# Designing a nanobody against a restriction endonuclease S subunit

The target is restriction endonuclease subunit S from Mycoplasmopsis felis, possibly a single domain of it.

Target sequence: MKKVLVPRVRFKGFDEVWEQDNIGEVFELTRGEVLSQRKIRNKKMGEYIYPVFSSQTLNNGLLGFYNNFLFKNSITWTTDGANAGTVLYRDGLFYATNVCGVMLQKTSIKPSSYFAHEINVKVKRHVIKAGNPKLMINVLREVLINFSKNKLLSFPVKEKNKRFRP

Starting nanobody, numbered sequentially along the chain: DVQLQASGGGSVQAGGSLRLSCVASQNSSIIENAGWYRQVPGSQRERVALIGTKTTDYAGSVEGRFTISRDNAKNSIYLQMNNLKPEDSAVYYCRAIDDGIYWGQGTQVTVSS

Predicted starting complex, target first:
Amino acid sequence: MKKVLVPRVRFKGFDEVWEQDNIGEVFELTRGEVLSQRKIRNKKMGEYIYPVFSSQTLNNGLLGFYNNFLFKNSITWTTDGANAGTVLYRDGLFYATNVCGVMLQKTSIKPSSYFAHEINVKVKRHVIKAGNPKLMINVLREVLINFSKNKLLSFPVKEKNKRFRP
Amino acid sequence: DVQLQASGGGSVQAGGSLRLSCVASQNSSIIENAGWYRQVPGSQRERVALIGTKTTDYAGSVEGRFTISRDNAKNSIYLQMNNLKPEDSAVYYCRAIDDGIYWGQGTQVTVSS
């Protein structure tokens, strides 16, 4: 575990300690599974209620709906294509195709829209542009992110964030 | 045709535990998308727990108390129910989905105060 100590949180009303580590130490990095387009529905119907995410970014990455799921409450990233390195948080149960990367909870640090945004910003410079653009998992794993191990002291974040002024 | 057989229901006092079992009559692939639901008379059947190939999901009312699991060798799914409450009293049904929807026959769970 690489740890670069970040100063204690400097915001009044919060007592947080910030740390830094590689994405691969914080989250488990994996991929979705192959799914034929003909098995996907354009809208929710019957048991087809789980969103499917793939390599595209149109419609916030939503490809359609399926009757099965692979993951929940996790961060996705596009591995290939013109918009490789698009990182988004997915709330609830979802399916991801084999060209969609997924960051799963591995430690006490939960995937969130906070981390998805930070990672989205940081990974753009690591996308290989030659030919079909790609974000390599071995490169992504080494990207540094900041996090608070004292999240419990600042929860619920929305109520305490009303006093939060940078 | 696939048949699901649920068992393990019974009566228990509040704070007790039960383990439900659901056995599929065919190979394990049908239990890759499975779950437990429950129903009290006069109410809609509600989701309790789901199990997929890579993750599980629980209703908020049972999270931390119930655990869904799968044994592919026995072609079975289970629901371990701990710290049972009277509100958990219901008929519990297992369900599996592949090309169609398959339901078990249900097993009664009764939790007394």
């Amino acid at each position: 575990m690489k740890k670069v100590l970040v100063p204690r949180v400097r915001f009044k009303g919060f007592d947080e300690v910030w740390e830094q580590d590689n994405i691969g130490e914080v989250f488990e990095l994996t991929r979705g599974e192959v799914l034929s387009q003909r098995k996907i529905r354009n809208k929710k119907m019957g048991e087809y209620i789980y969103p499917v995410f793939s390599s595209q970014t149109l419609n916030n990455g939503l490809l359609g709906f399926y009757n099965n799921f692979l993951f929940k409450n996790s961060i996705t990233w596009t591995t290939d294509g013109a918009n490789a390195g698009t990182v988004l948080y997915r709330d609830g149960l979802f399916y991801a195709t084999n060209v969609c990367g997924v960051m799963l909870q591995k430690t006490s640090i939960k995937p969130s829209s906070y981390f998805a945004h930070e990672i989205n910003v940081k990974v753009k410079r690591h996308v290989i542009k030659a030919g079909n653009p790609k974000l390599m998992i071995n490169v992504l794993r080494e990207v540094l992110i900041n996090f608070s191990k004292n999240k419990l002291l600042s929860f619920p974040v929305k109520e305490k964030n009303k006093r939060f002024r940078p | 045709d696939v048949q699901l057989q649920a068992s393990g229901g019974g009566s228990v006092q509040a704070g007790g535990s039960l383990r439900l079992s659901c056995v599929a009559s065919q190979n394990s692939s049908i239990i890759e998308n499975a779950g437990w639901y429950r129903q009290v008379p006069g109410s809609q059947r509600e989701r309790v727990a789901l199990i997929g190939t890579k993750t599980t999901d629980y209703a908020g009312s049972v999270e931390g108390r119930f655990t869904i699991s799968r044994d592919n060798a026995k072609n079975s799914i289970y629901l371990q129910m701990n710290n049972l409450k009277p509100e958990d009293s219901a008929v519990y049904y297992c369900r599996a989905i592949d090309d169609g929807i398959y339901w078990g026959q249900g097993t009664q769970v009764t939790v007394s105060s």

Every structure and effect on binding described here comes from computation, not experiment.

1. What does L50Y+D57A do? In the binder's CDR2, Leu50 rests against target Phe69, while Asp57 forms a salt bridge with target Lys72 and contacts Leu93. The variant ranks far worse than the starting design, our baseline, and yields no reliable binding geometry. Alanine cannot form the salt bridge and tyrosine may crowd Phe69, but their effects cannot be separated.

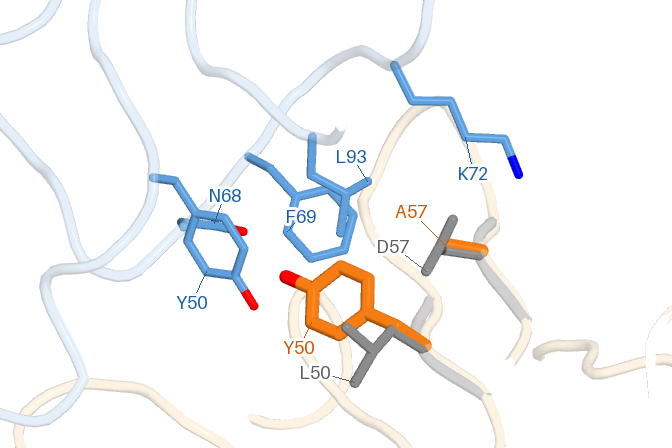
L50Y+D57A overlaid on the baseline pose near target Phe69 and Lys72, with old side chains gray, new ones orange and target residues blue. Here and below, any dashes link polar atoms that lie close in one sampled model; the discussion ignores those that don't recur across predictions.

2. How does L50Y+D57W fare? Aromatic rings replace both the binder's leucine beside target Phe69 and its aspartate paired with target Lys72. The predicted effect is strongly negative, again without a dependable pose. Both variants share Tyr50 and lose the negative charge at 57, so either could be responsible.

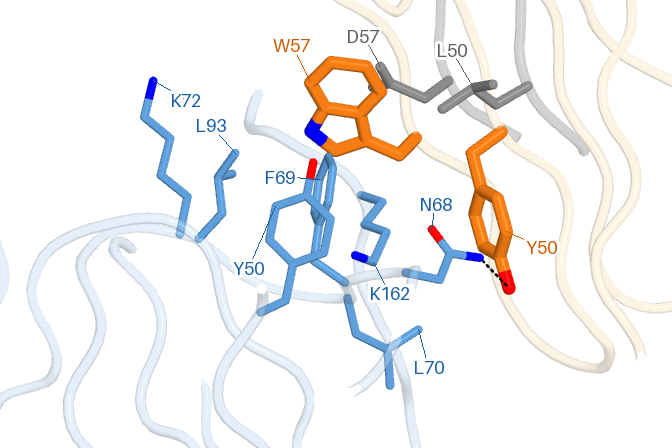
L50Y+D57W near target Phe69, Lys72 and Leu93.

3. What about T55F+I97V? Binder Thr55 in CDR2 lies against target Phe69 and Phe71, and Ile97 in CDR3 against target Glu47. This variant ranks far worse, and its placement is uncertain. A phenyl ring may be too big for the threonine's spot, though the pair does not isolate that substitution.

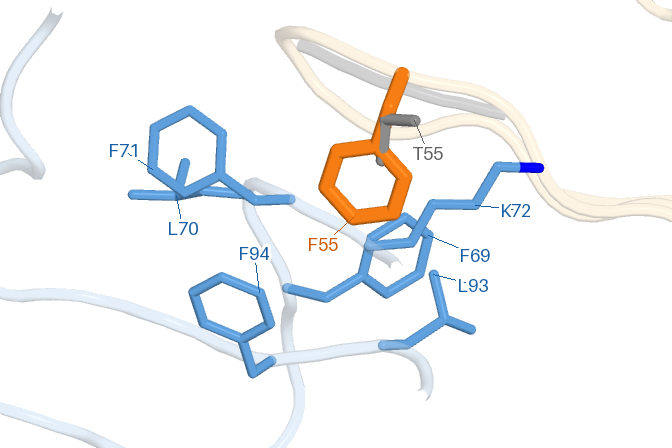
T55F overlaid on the baseline pose near target Phe69 and Phe71.

4. What happens with the polar pair L50N+I97T? The binder's original hydrophobic side chains meet target Phe69 and Glu47, respectively. The result is expected to be a much weaker binder. Asn50 still touches Phe69, but the pose moves, and Thr97 contacts target Asn67 and hydrogen-bonds to Asn68. Other hydrogen bonds form too, yet apparently do not offset losses such as those from binder Asn33 to the target's Asn67 backbone and from the binder's Thr56 backbone to target Lys72.

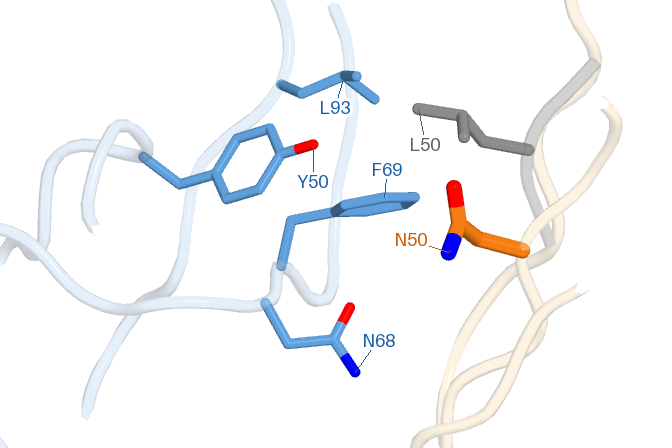
L50N near target Tyr50, Phe69 and Leu93.

5. How does G52Q affect the interface? Binder Gly52, in CDR2, only grazes target Phe69. The predicted effect is strongly negative, and no convincing complex emerges. Glycine may leave room that a side chain would block, or permit a backbone shape the loop needs.

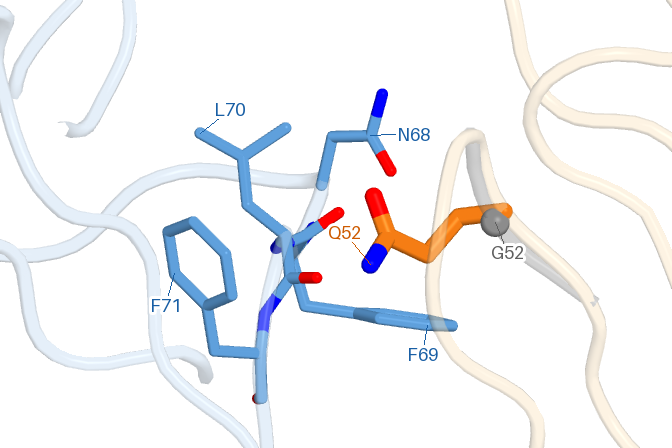
G52Q overlaid on the baseline pose near target Asn68 and Phe69.

6. What comes of L50N+G52R? Binder Leu50 and, more faintly, Gly52 both touch target Phe69. The pair ranks far worse and has no trustworthy pose. That fits crowding at position 52, although Asn50 may contribute.

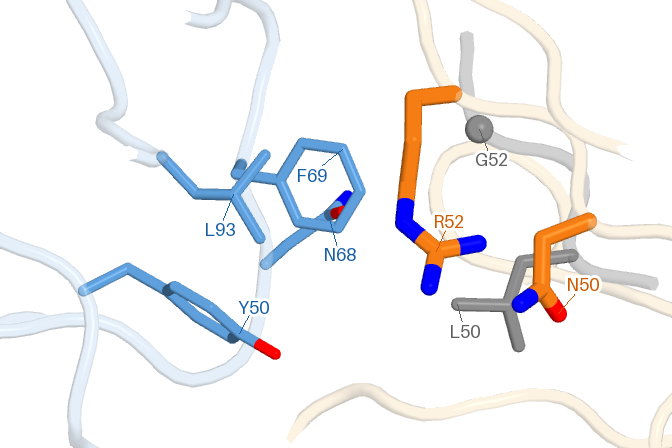
L50N+G52R near target Asn68 and Phe69.

7. What does L50W do on its own? It swaps the binder's leucine against target Phe69 for the largest aromatic side chain. The variant ranks worse. Trp50 keeps that contact, but the binder shifts and its Asn33 loses the hydrogen bond to the target's Asn67 backbone. The extra bulk probably displaces the binder.

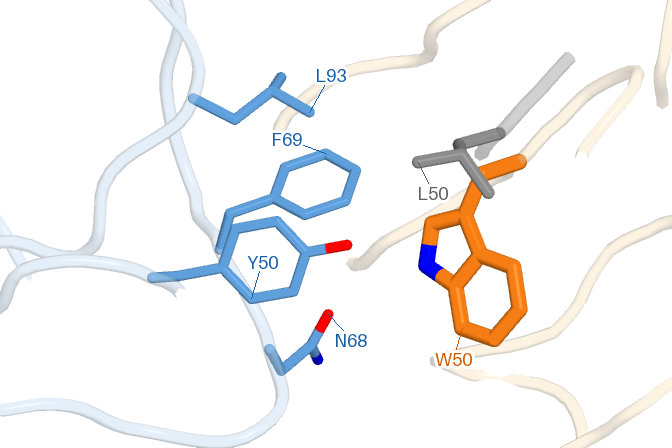
L50W near target Tyr50 and Phe69.

8. What follows from trimming CDR3 with I97V+I101G? Both binder isoleucines sit against target Glu47. The predicted effect is positive, and this variant becomes the baseline. Val97 maintains the contact, while Gly101 hardly reaches the glutamate. Less hydrophobic bulk around a charged residue may help, though this comparison cannot divide the credit.

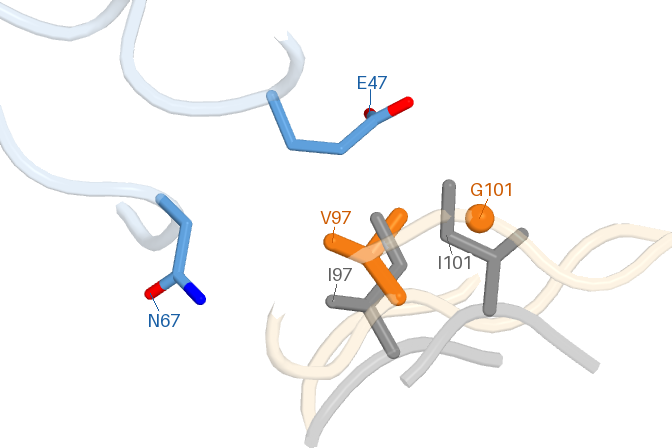
I97V+I101G near target Glu47 and Asn67.

9. What if V97I restores the isoleucine while Gly101 stays? Binder Val97 currently contacts target Glu47. The reversion ranks worse. Ile97 leaves Glu47 and only brushes target Asn67, although binder Asn33 gains a hydrogen bond to target Asn68 and binder Arg95 settles against Glu47. With Gly101 present, valine seems the better fit.

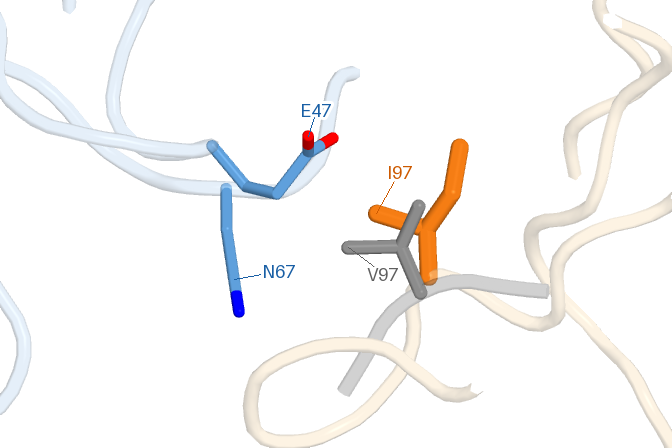
V97I near target Glu47 and Asn67.

10. How does T53W play out? Binder Thr53, in CDR2, makes only glancing contact with target Asn68, Phe69 and Leu70. The variant is expected to be a much weaker binder. Trp53 does lie against target Phe71, so the contacts alone do not explain the drop.

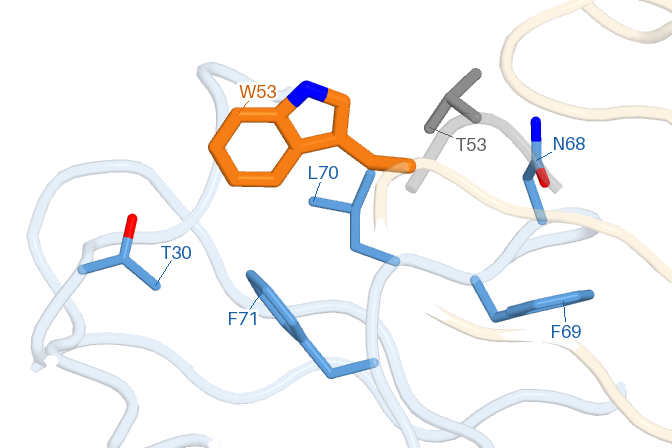
T53W near target Phe69, Leu70 and Phe71.

11. What is the effect of G52E+D98G? Binder Gly52 skims target Asn68 and Phe69, and the backbone of Asp98 in CDR3 hydrogen-bonds to target Asn67. The variant ranks far worse, with no credible pose. Glutamine, arginine and glutamate at 52 all accompany this result, suggesting a problem of space or backbone shape more than charge. Gly98 might also loosen CDR3.

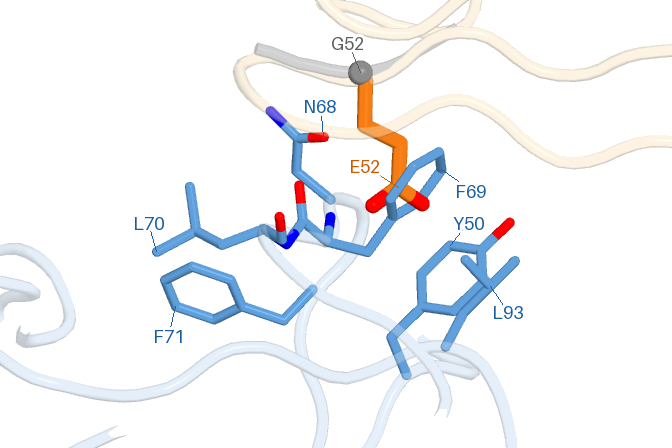
G52E overlaid on the baseline pose near target Asn68 and Phe69.

12. Where does V97L lead? Leucine is longer than the binder valine that meets target Glu47, and branches farther from the backbone. The predicted effect is strongly negative. Leu97 gives up Glu47, and its backbone hydrogen-bonds to target Asn68 instead. As with isoleucine in this baseline, the larger side chain appears to fit poorly beside the glutamate.

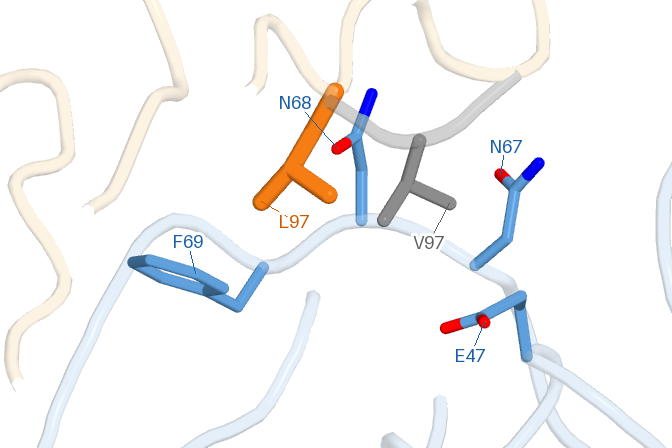
V97L near target Glu47, Asn67 and Asn68.

13. Does K54R make a difference? Binder Lys54, in CDR2, forms a salt bridge with target Glu33 and lies along Leu70 and Phe71. The variant ranks better and is the new baseline. Arg54 preserves those interactions and adds hydrogen bonds to target Thr30 and the backbone of target Arg31. Its broad guanidinium group probably reaches partners that lysine's amine cannot engage all at once.

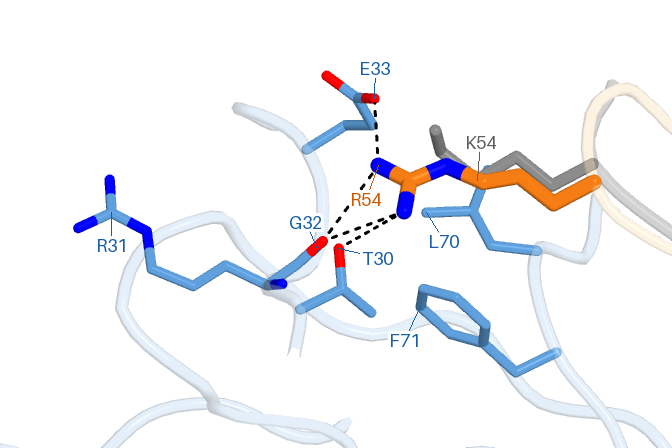
K54R near target Thr30, Arg31 and Glu33.

14. What does L50N do by itself? Binder Leu50 still leans on target Phe69 in this baseline. The substitution gives what is expected to be a much weaker binder. Asn50 remains in contact, but a polar amide is probably a poor partner for the ring. Given the tryptophan result, both size and hydrophobicity seem to matter.

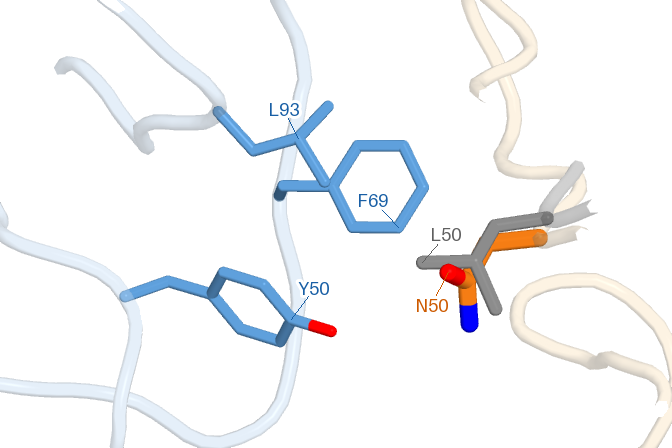
L50N near target Tyr50, Phe69 and Leu93.

15. How does G52R+R54Y compare? Binder Gly52 just reaches target Phe69, while Arg54 engages target Thr30, Arg31, Glu33, Leu70 and Phe71. The pair ranks far worse and cannot be placed reliably. Filling position 52 and removing the salt bridge at 54 are both plausible causes.

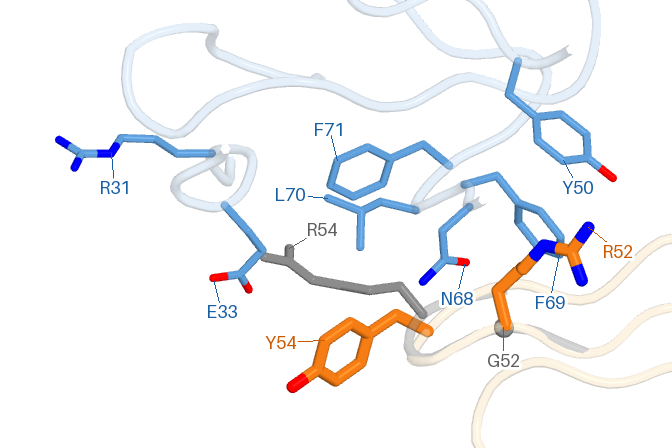
G52R+R54Y overlaid on the baseline pose near target Glu33 and Phe69.

16. And R54Y alone? It replaces the binder arginine that links to target Thr30, Arg31 and Glu33. The predicted effect is strongly negative, although a pose survives, which implicates Arg52 in the previous variant's lack of one. Tyr54 hydrogen-bonds to Glu33 and contacts target Leu70 and Phe71, but loses the salt bridge and the bonds to Thr30 and Arg31. Binder Asn33 and Asp98 also release target Asn67. New contacts, including a hydrogen bond from binder Arg47 to target Tyr50, apparently cannot compensate.

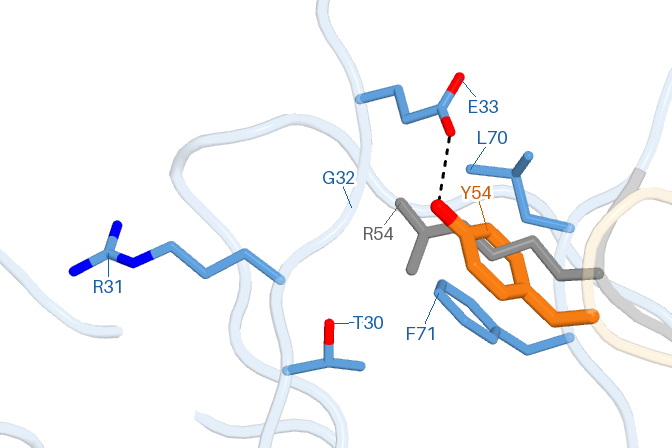
R54Y near target Glu33, Leu70 and Phe71.

17. What does E32N+A34M do in CDR1? Neither binder Glu32 nor Ala34 touches the target consistently. The variant ranks better and becomes the baseline. Asn32 grazes target Asn68, Met34 makes no lasting contact, and binder Asn33 between them now rests against target Phe69. The pair may reposition the loop, but neither substitution can be credited separately.

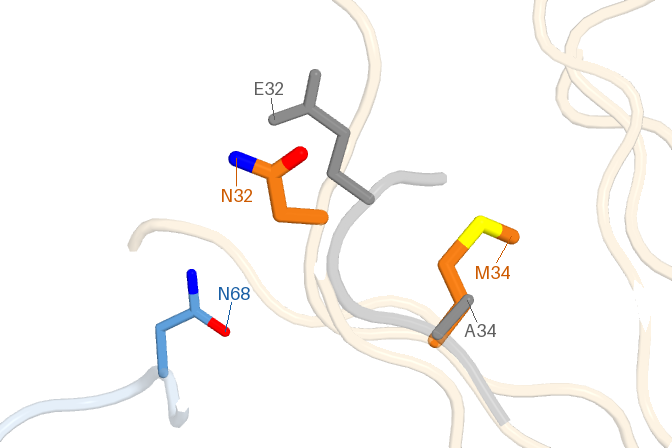
E32N+A34M near target Asn68.

The best design carries E32N+A34M+K54R+I97V+I101G. It ranks far better than the start, and its interface is predicted with confidence.

Final sequence: DVQLQASGGGSVQAGGSLRLSCVASQNSSIINNMGWYRQVPGSQRERVALIGTRTTDYAGSVEGRFTISRDNAKNSIYLQMNNLKPEDSAVYYCRAVDDGGYWGQGTQVTVSS

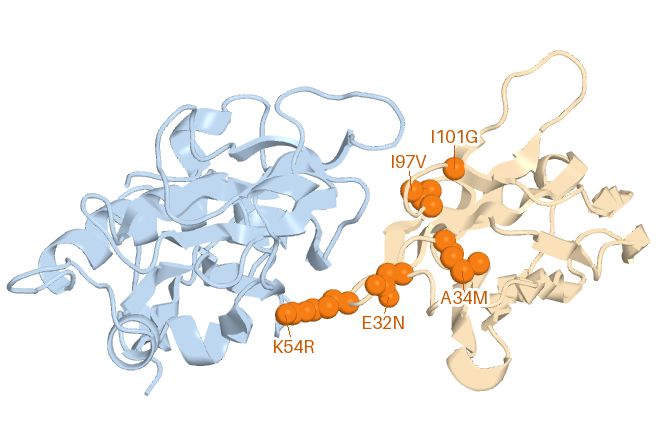
The final complex, with the target pale blue, the binder pale orange and side chains that differ from the start as orange spheres.

For this target, the predictions favor a CDR2 that pairs compact side chains at the hydrophobic patch with complementary charges around it. Binder Leu50 and Thr55 cover target Phe69, with Thr55 also reaching Phe71. Arginine is the preferred residue at binder position 54, pairing with target Glu33 while hydrogen-bonding to Thr30 and Arg31. Binder Asp57 and the Thr56 backbone hold target Lys72, though the aspartate's importance is never tested alone.

The other loops complete the modelled interface. Binder Arg95 forms a salt bridge with target Glu47, beside which a small valine at 97 is favored in the presence of Gly101. Binder Asn33 and the Asp98 backbone hydrogen-bond to target Asn67, and the Asn32 and Met34 pair is worth keeping together.

The predictions argue against long side chains in place of binder Gly52, asparagine or tryptophan at 50, tryptophan at 53, tyrosine at 54 and residues larger than valine at 97. Tyrosine at 50 and phenylalanine at 55 are also suspect, though seen only in pairs. An aromatic-rich target surface does not necessarily call for more aromatics on the binder.